Biochemist: The target is an alpha/beta hydrolase family protein from Sharpea, possibly just one domain of it.

Its sequence is MVKKAVLLPGVGYNCDKPLLYYSGKVLTSQGYEVIKINYDLPQLDIKNHHELRMKLFEEAYRQSSEELSNARLNEADELIFVGKSIGCYVACLLHQRQYTHSRLVLLTPLIETFDLSPDGALVISGLEDPWADAKAIKKRAKDYNNQMIFLHGNHSLEVRGDYQGNLRRVGEVLDALTLFV

The starting design, a 65-residue minibinder, is DDDFTLIDVLYPDPNTGEWKPHAAFLFDSSEDPEEYFLERLGKKRSEYTDEEFSRAVRANFPFFR

Here is the predicted structure of the unmutated complex.
Amino acid sequence: MVKKAVLLPGVGYNCDKPLLYYSGKVLTSQGYEVIKINYDLPQLDIKNHHELRMKLFEEAYRQSSEELSNARLNEADELIFVGKSIGCYVACLLHQRQYTHSRLVLLTPLIETFDLSPDGALVISGLEDPWADAKAIKKRAKDYNNQMIFLHGNHSLEVRGDYQGNLRRVGEVLDALTLFV
Amino acid sequence: DDDFTLIDVLYPDPNTGEWKPHAAFLFDSSEDPEEYFLERLGKKRSEYTDEEFSRAVRANFPFFR
């Protein structure tokens, strides 16, 4: 059985940050070959500029698809994409356009991700995430049999000044990932 | 419809002992929280005491510990 997983980072949240770093460790322990994506993206202020945001998503997808071109992902019996923030959108594009047998784990997705109608995904959102309203995420995601988890935290699932809670929230994400795979 | 029910999961702060919100279940008006849990547990409410039901939810939904 060939198992492969791809970690798709955000902007400023690379694969060495806690949520993705430890997701990689969990997946390795479950027998997955883990591939970590790196983007080379322009520095753009995209928070309130929808068209620029969409262009950034497509460029991140193009770079990810190119980086994965020789990874033989279609030969994997189990394929998982773990996305963070914009990486969630990229994961959904990879799933829809190239790897329909893949499963999706979406960590702190942006609302645009749900324009791609992810179905059967594990979705974990921060209740105090200024980039993505949790109620809007719930409303958009529940129509597609997604597994929804909400944690009290910001776009990194963190509460400022609460390192013990932050570590516990990483653990919650990893427990959910373990049950999902 | 825009009415939501938020059910907080509280954990004690290890330094102060104060119970603080850590995670939550978020339900819209079309959802019944008890029905949600029972469907995923695969049993009827009558099969549980209140304590048994609470324990089953905690065991099967990872952010309850």
């Amino acid at each position: 059985m060939v198992k492969k997983a791809v970690l798709l980072p955000g902007v400023g949240y690379n694969c060495d940050k806690p949520l993705l770093y430890y997701s990689g460790k969990v997946l390795t322990s479950q027998g997955y070959e883990v591939i970590k994506i790196n983007y080379d993206l322009p520095q753009l202020d995209i928070k309130n500029h929808h068209e620029l945001r969409m262009k950034l998503f497509e460029e991140a997808y193009r770079q990810s698809s190119e980086e994965l071109s020789n990874a033989r992902l279609n030969e994997a019996d189990e394929l998982i994409f773990v996305g963070k923030s914009i990486g969630c959108y990229v994961a959904c594009l990879l799933h829809q356009r190239q790897y329909t047998h893949s499963r999706l784990v979406l960590l702190t997705p942006l609302i645009e991700t749900f324009d791609l109608s992810p179905d059967g995904a594990l979705v974990i959102s921060g209740l105090e995430d200024p980039w993505a309203d949790a109620k809007a995420i719930k409303k958009r995601a529940k129509d597609y049999n997604n597994q929804m988890i909400f944690l009290h935290g910001n776009h990194s699932l963190e509460v400022r000044g609460d390192y013990q809670g932050n570590l516990r929230r990483v653990g919650e994400v990893l427990d959910a990932l373990t049950l999902f795979v | 419809d825009d009415d939501f029910t938020l059910i907080d999961v509280l954990y004690p702060d290890p330094n102060t002992g104060e119970w603080k919100p850590h995670a939550a279940f978020l339900f819209d008006s079309s959802e019944d929280p008890e029905e949600y849990f029972l469907e995923r547990l695969g049993k009827k409410r009558s099969e549980y005491t209140d304590e048994e039901f609470s324990r089953a939810v905690r065991a099967n939904f990872p952010f309850f510990r």

How does it sit?

Structural biologist: The binder's second strand pairs with the target's backbone, H22 to H152 and A24 to F150. On one side, binder D2, D28 and E31 form salt bridges with target K139, K142 and K138. On the other, binder Y11, H22 and R65 meet the helix carrying R168 and E172. All structures and binding outcomes here are predictions, with no measured affinities behind them.

Biochemist: What does R65E do at the binder's C-terminus?

Structural biologist: The predicted effect is negative. The arginine forms a salt bridge with target E172, whereas glutamate finds no lasting partner and may be repelled. Binder Y11 gains a hydrogen bond to R168, apparently too little to compensate. The start remains our template, the best design so far.

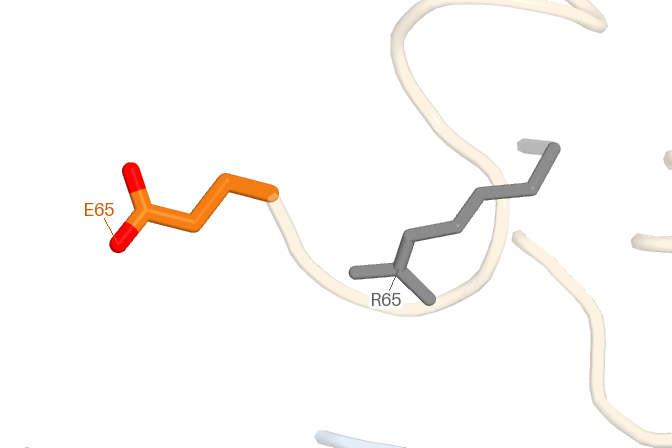
R65E, with the old binder laid onto the new pose, shows the old side chain in gray and the new in orange, while target residues, blue in these close-ups, are too distant to appear. Each close-up shows one of several predicted models, with close polar atoms joined by dashes; some don't hold up in repeat predictions, and the text doesn't count them.

Biochemist: And A24G, in the second strand?

Structural biologist: It is predicted to improve binding, and joins the template. Both residues make the same backbone hydrogen bond with target F150, so the contacts leave the gain unexplained. Losing the methyl group might let the strands settle together more comfortably.

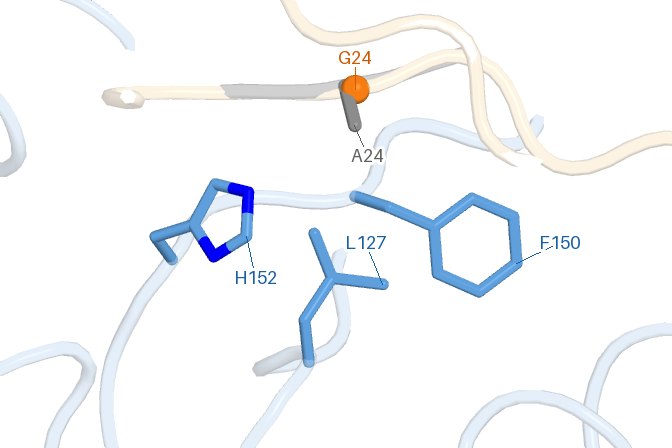
A24G is shown with target L127, F150 and H152.

Biochemist: What about L6I with D28I, one in each strand?

Structural biologist: That pair is predicted to bind far worse, and is dropped. In the template, L6 rests against target L127, and D28 forms a salt bridge with K142. The variant cannot be placed reliably. Isoleucine cannot supply the aspartate's charge, but the altered branching at position 6 could matter too.

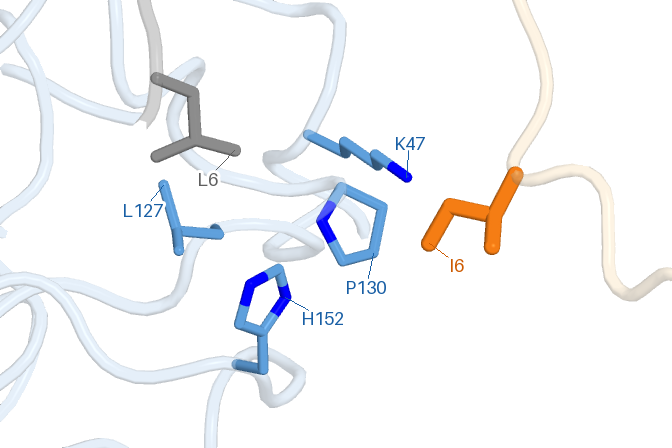
L6I, laid onto the earlier design's pose, appears with target K47, L127, P130 and H152.

Biochemist: How do L6R and A23S fare together?

Structural biologist: They are predicted to be deleterious, so the template stands. Position 6 still touches target L127 and position 23 still touches L151, and a few contacts even appear elsewhere. Both edits put polar groups against leucines, which may be the cost, though the trial cannot apportion it.

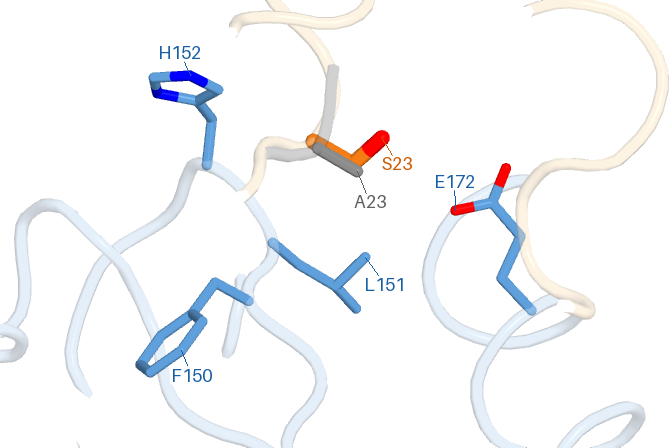
A23S is drawn beside target F150, L151, H152 and E172.

Biochemist: Next is N15T in a loop, with L38E in the first helix.

Structural biologist: The predicted effect is strongly positive, and both enter the template. Position 15 loses its hydrogen bond to target Q164, and position 38 has no persistent target contact before or after. Elsewhere, binder L26 reaches L127 and F63 reaches L179, while R58 comes near the like-charged R168. The added hydrophobic packing may help, but neither edit can be credited alone.

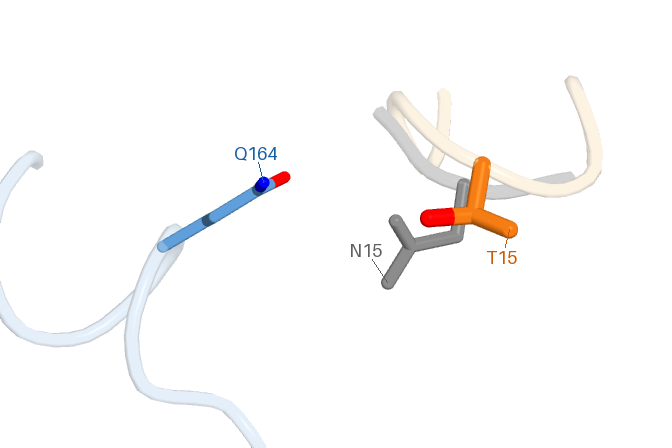
N15T is shown near target Q164.

Biochemist: And the loop edits P21Y and F63M?

Structural biologist: Together they are predicted to be neutral, and are not kept. Tyrosine lies against target H152 as proline does, and methionine covers the same I149, D175, A176 and L179 as phenylalanine. Binder K20 gains a salt bridge with D162 and F64 packs more closely, while L26 loses L127. Both sites seem tolerant, unless opposing effects cancel.

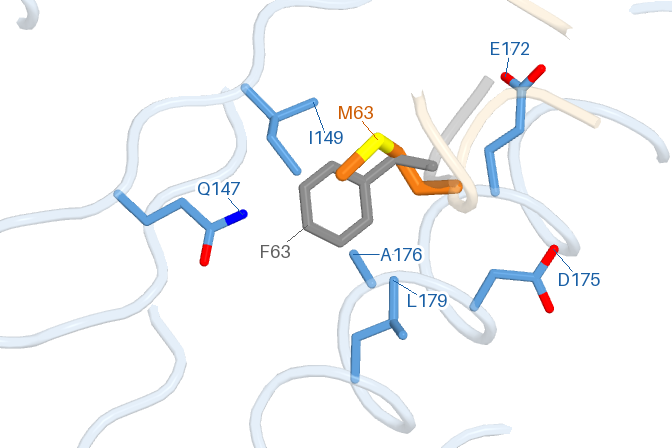
F63M appears with target Q147, I149, E172, D175, A176 and L179.

Biochemist: What happens with V57A, in the second helix, and F64L, in the tail?

Structural biologist: The variant is predicted to bind better and becomes the template. Neither residue at 57 holds a target contact. F64 only grazes target I149, L151 and E172, and leucine grazes just E172. Binder A23, L26 and F63 also lose contacts with L151, L127 and L179, respectively. The contacts don't account for the gain, though smaller side chains might ease the binder's own packing.

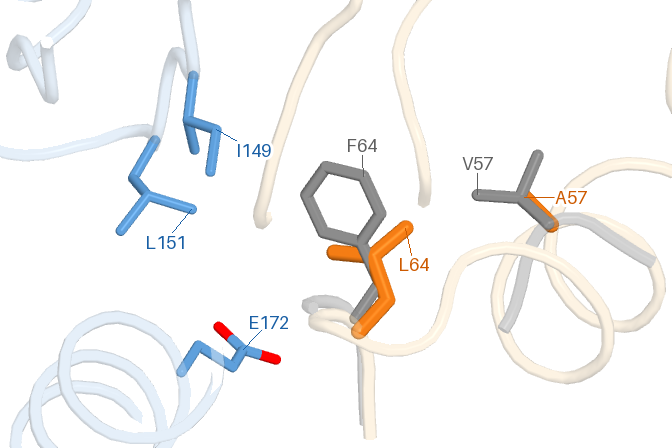
F64L and V57A are shown with target I149, L151 and E172.

Biochemist: What about editing both ends, D1V and R65V?

Structural biologist: This is predicted to impair binding, so neither stays. D1 lies against target K135, and valine loses that contact. In this template R65 hydrogen-bonds to E172 through its backbone; valine preserves that and adds packing on R168 and E172. Each edit removes a charge opposite to that of its target neighbour, which may outweigh the packing.

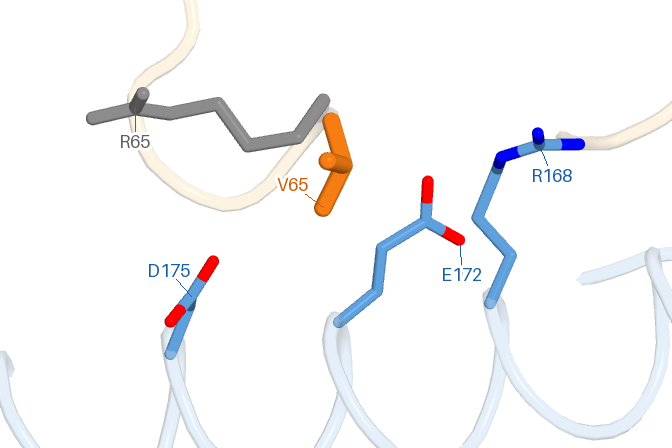
R65V is drawn with target R168, E172 and D175.

Biochemist: And E31Y, in the loop after the second strand?

Structural biologist: It is predicted to be strongly deleterious, and we keep the glutamate. E31 forms a salt bridge with target K138, while tyrosine makes no sustained contact. As this is a lone edit, it suggests that the charge pair matters.

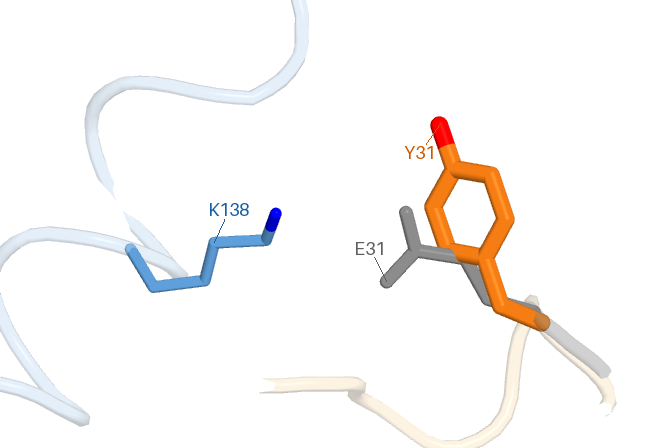
E31Y is shown beside target K138.

Biochemist: How does the loop edit P14I do?

Structural biologist: Predicted binding is essentially unchanged, as is the template. Isoleucine keeps proline's packing against target Q164 and adds a backbone hydrogen bond to it, while binder H22 picks up G165. Extra contacts at this edge seem to be worth little.

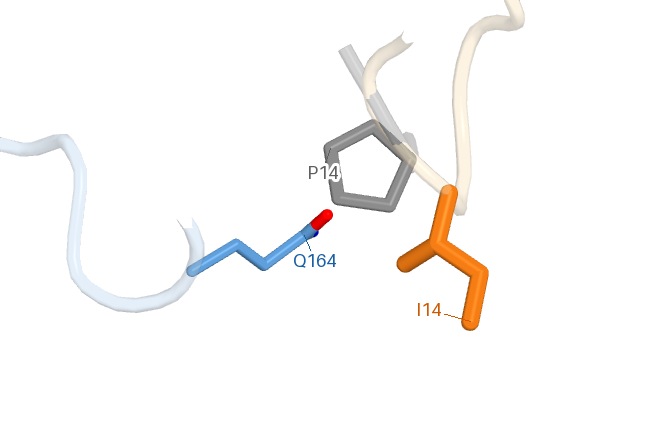
P14I appears with target Q164.

Biochemist: What does L26R do in the second strand?

Structural biologist: Its predicted effect is strongly negative, and it is discarded. L26 nestles among target A134, K135, K138 and F150, with a backbone hydrogen bond to K138. With arginine, no dependable pose emerges. The site probably suits leucine's compact hydrocarbon far more than a long, positive side chain between two lysines.

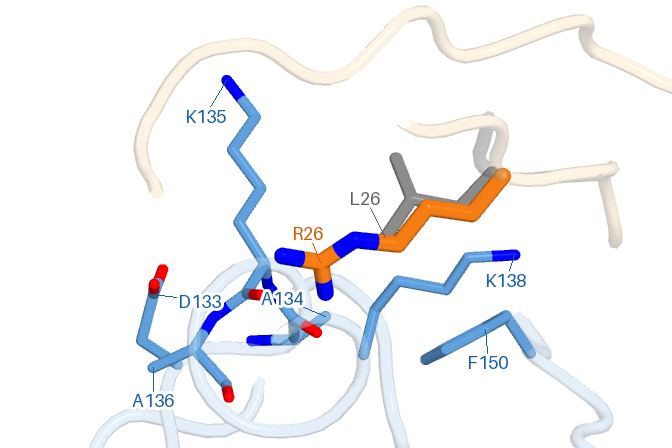
L26R, laid onto the earlier design's pose, is shown with target D133, A134, K135, A136, K138 and F150.

Biochemist: And E31R together with R58Q?

Structural biologist: That variant is predicted to bind much worse, so the template holds. It has no trustworthy pose from which to read contacts. R58Q removes a positive charge near target R168, which sounds helpful, but E31R replaces K138's salt-bridge partner with a like charge. Given E31Y, I suspect position 31, though this trial doesn't isolate it.

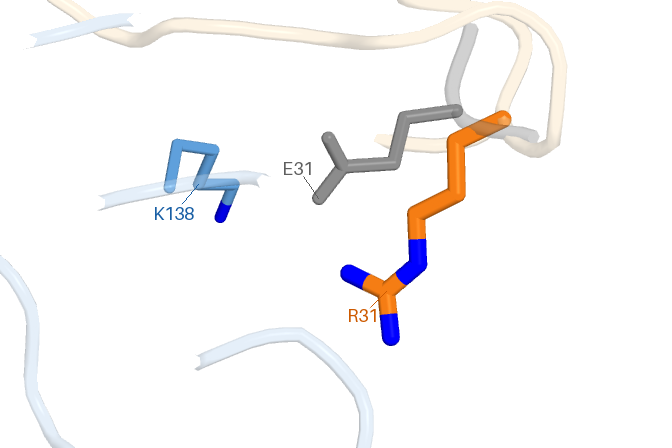
E31R is drawn near target K138.

Biochemist: What if E31Y comes with F63W?

Structural biologist: The pair is predicted to impair binding and is set aside. The salt bridge to target K138 disappears again, while tryptophan sits on I149 and A176 just as phenylalanine does. The predicted loss is smaller than with E31Y alone, so tryptophan may partly compensate, although the contacts don't show how.

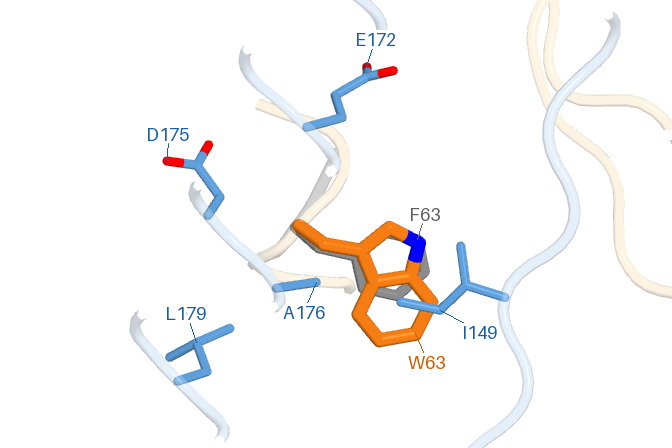
F63W is shown with target I149, E172, D175, A176 and L179.

Biochemist: How about Y11V, in the first strand, with L26F?

Structural biologist: These are predicted to be highly deleterious, and neither is adopted. Valine still touches target R168 but lacks the hydroxyl for tyrosine's hydrogen bond to E172. Phenylalanine retains all of L26's contacts, though its ring may fit less well. Either edit, or both, could be responsible.

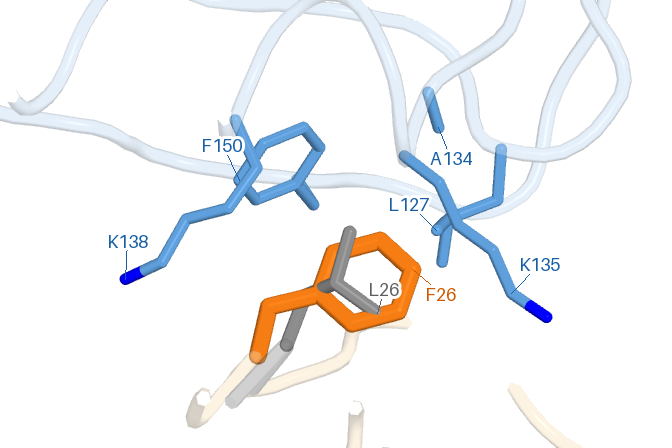
L26F appears among target L127, A134, K135, K138 and F150.

Biochemist: And G24A with R58I?

Structural biologist: The predicted effect is negative, leaving the template as it is. Alanine keeps the backbone hydrogen bond to target F150, and isoleucine removes the like charge near R168 without making a contact of its own. The result agrees with the earlier preference for glycine at 24, but R58I could contribute.

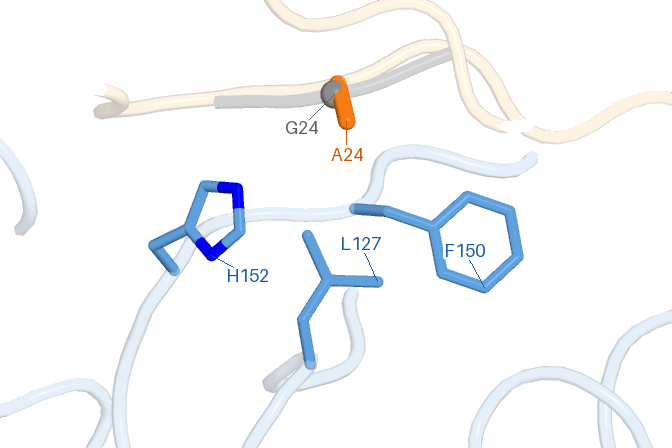
G24A is shown with target L127, F150 and H152.

Biochemist: Which design comes out best overall?

Structural biologist: The one carrying N15T, A24G, L38E, V57A and F64L. It is predicted to bind far better than the start, with a confidently modelled interface.

Its sequence is DDDFTLIDVLYPDPTTGEWKPHAGFLFDSSEDPEEYFEERLGKKRSEYTDEEFSRAARANFPFLR

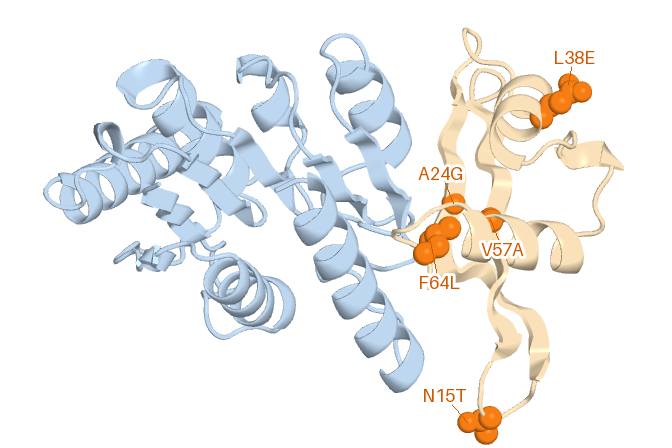
The final complex shows the target in pale blue and the binder in pale orange, with side chains that differ from the start as orange spheres.

Biochemist: So what does this target want from a binder?

Structural biologist: The predictions favor a strand paired with target F150 and H152, through histidine at binder position 22 and glycine at 24. Beside it, they favor leucine at 26 against A134, F150 and the lysine stems, and glutamate at 31 for K138.

Paired edits give weaker support for keeping L6 on target L127, D28 by K142 and Y11 bonded to E172. Position 63 seems to accept various large hydrophobic side chains over I149 and A176, and position 14 takes proline or isoleucine. The gains involving 15, 38, 57 and 64 come in pairs, with no clear direct contact to copy.

The predictions argue against positive charge facing the target's lysines, losing the acid at 31, and swapping R65 for an acid near E172.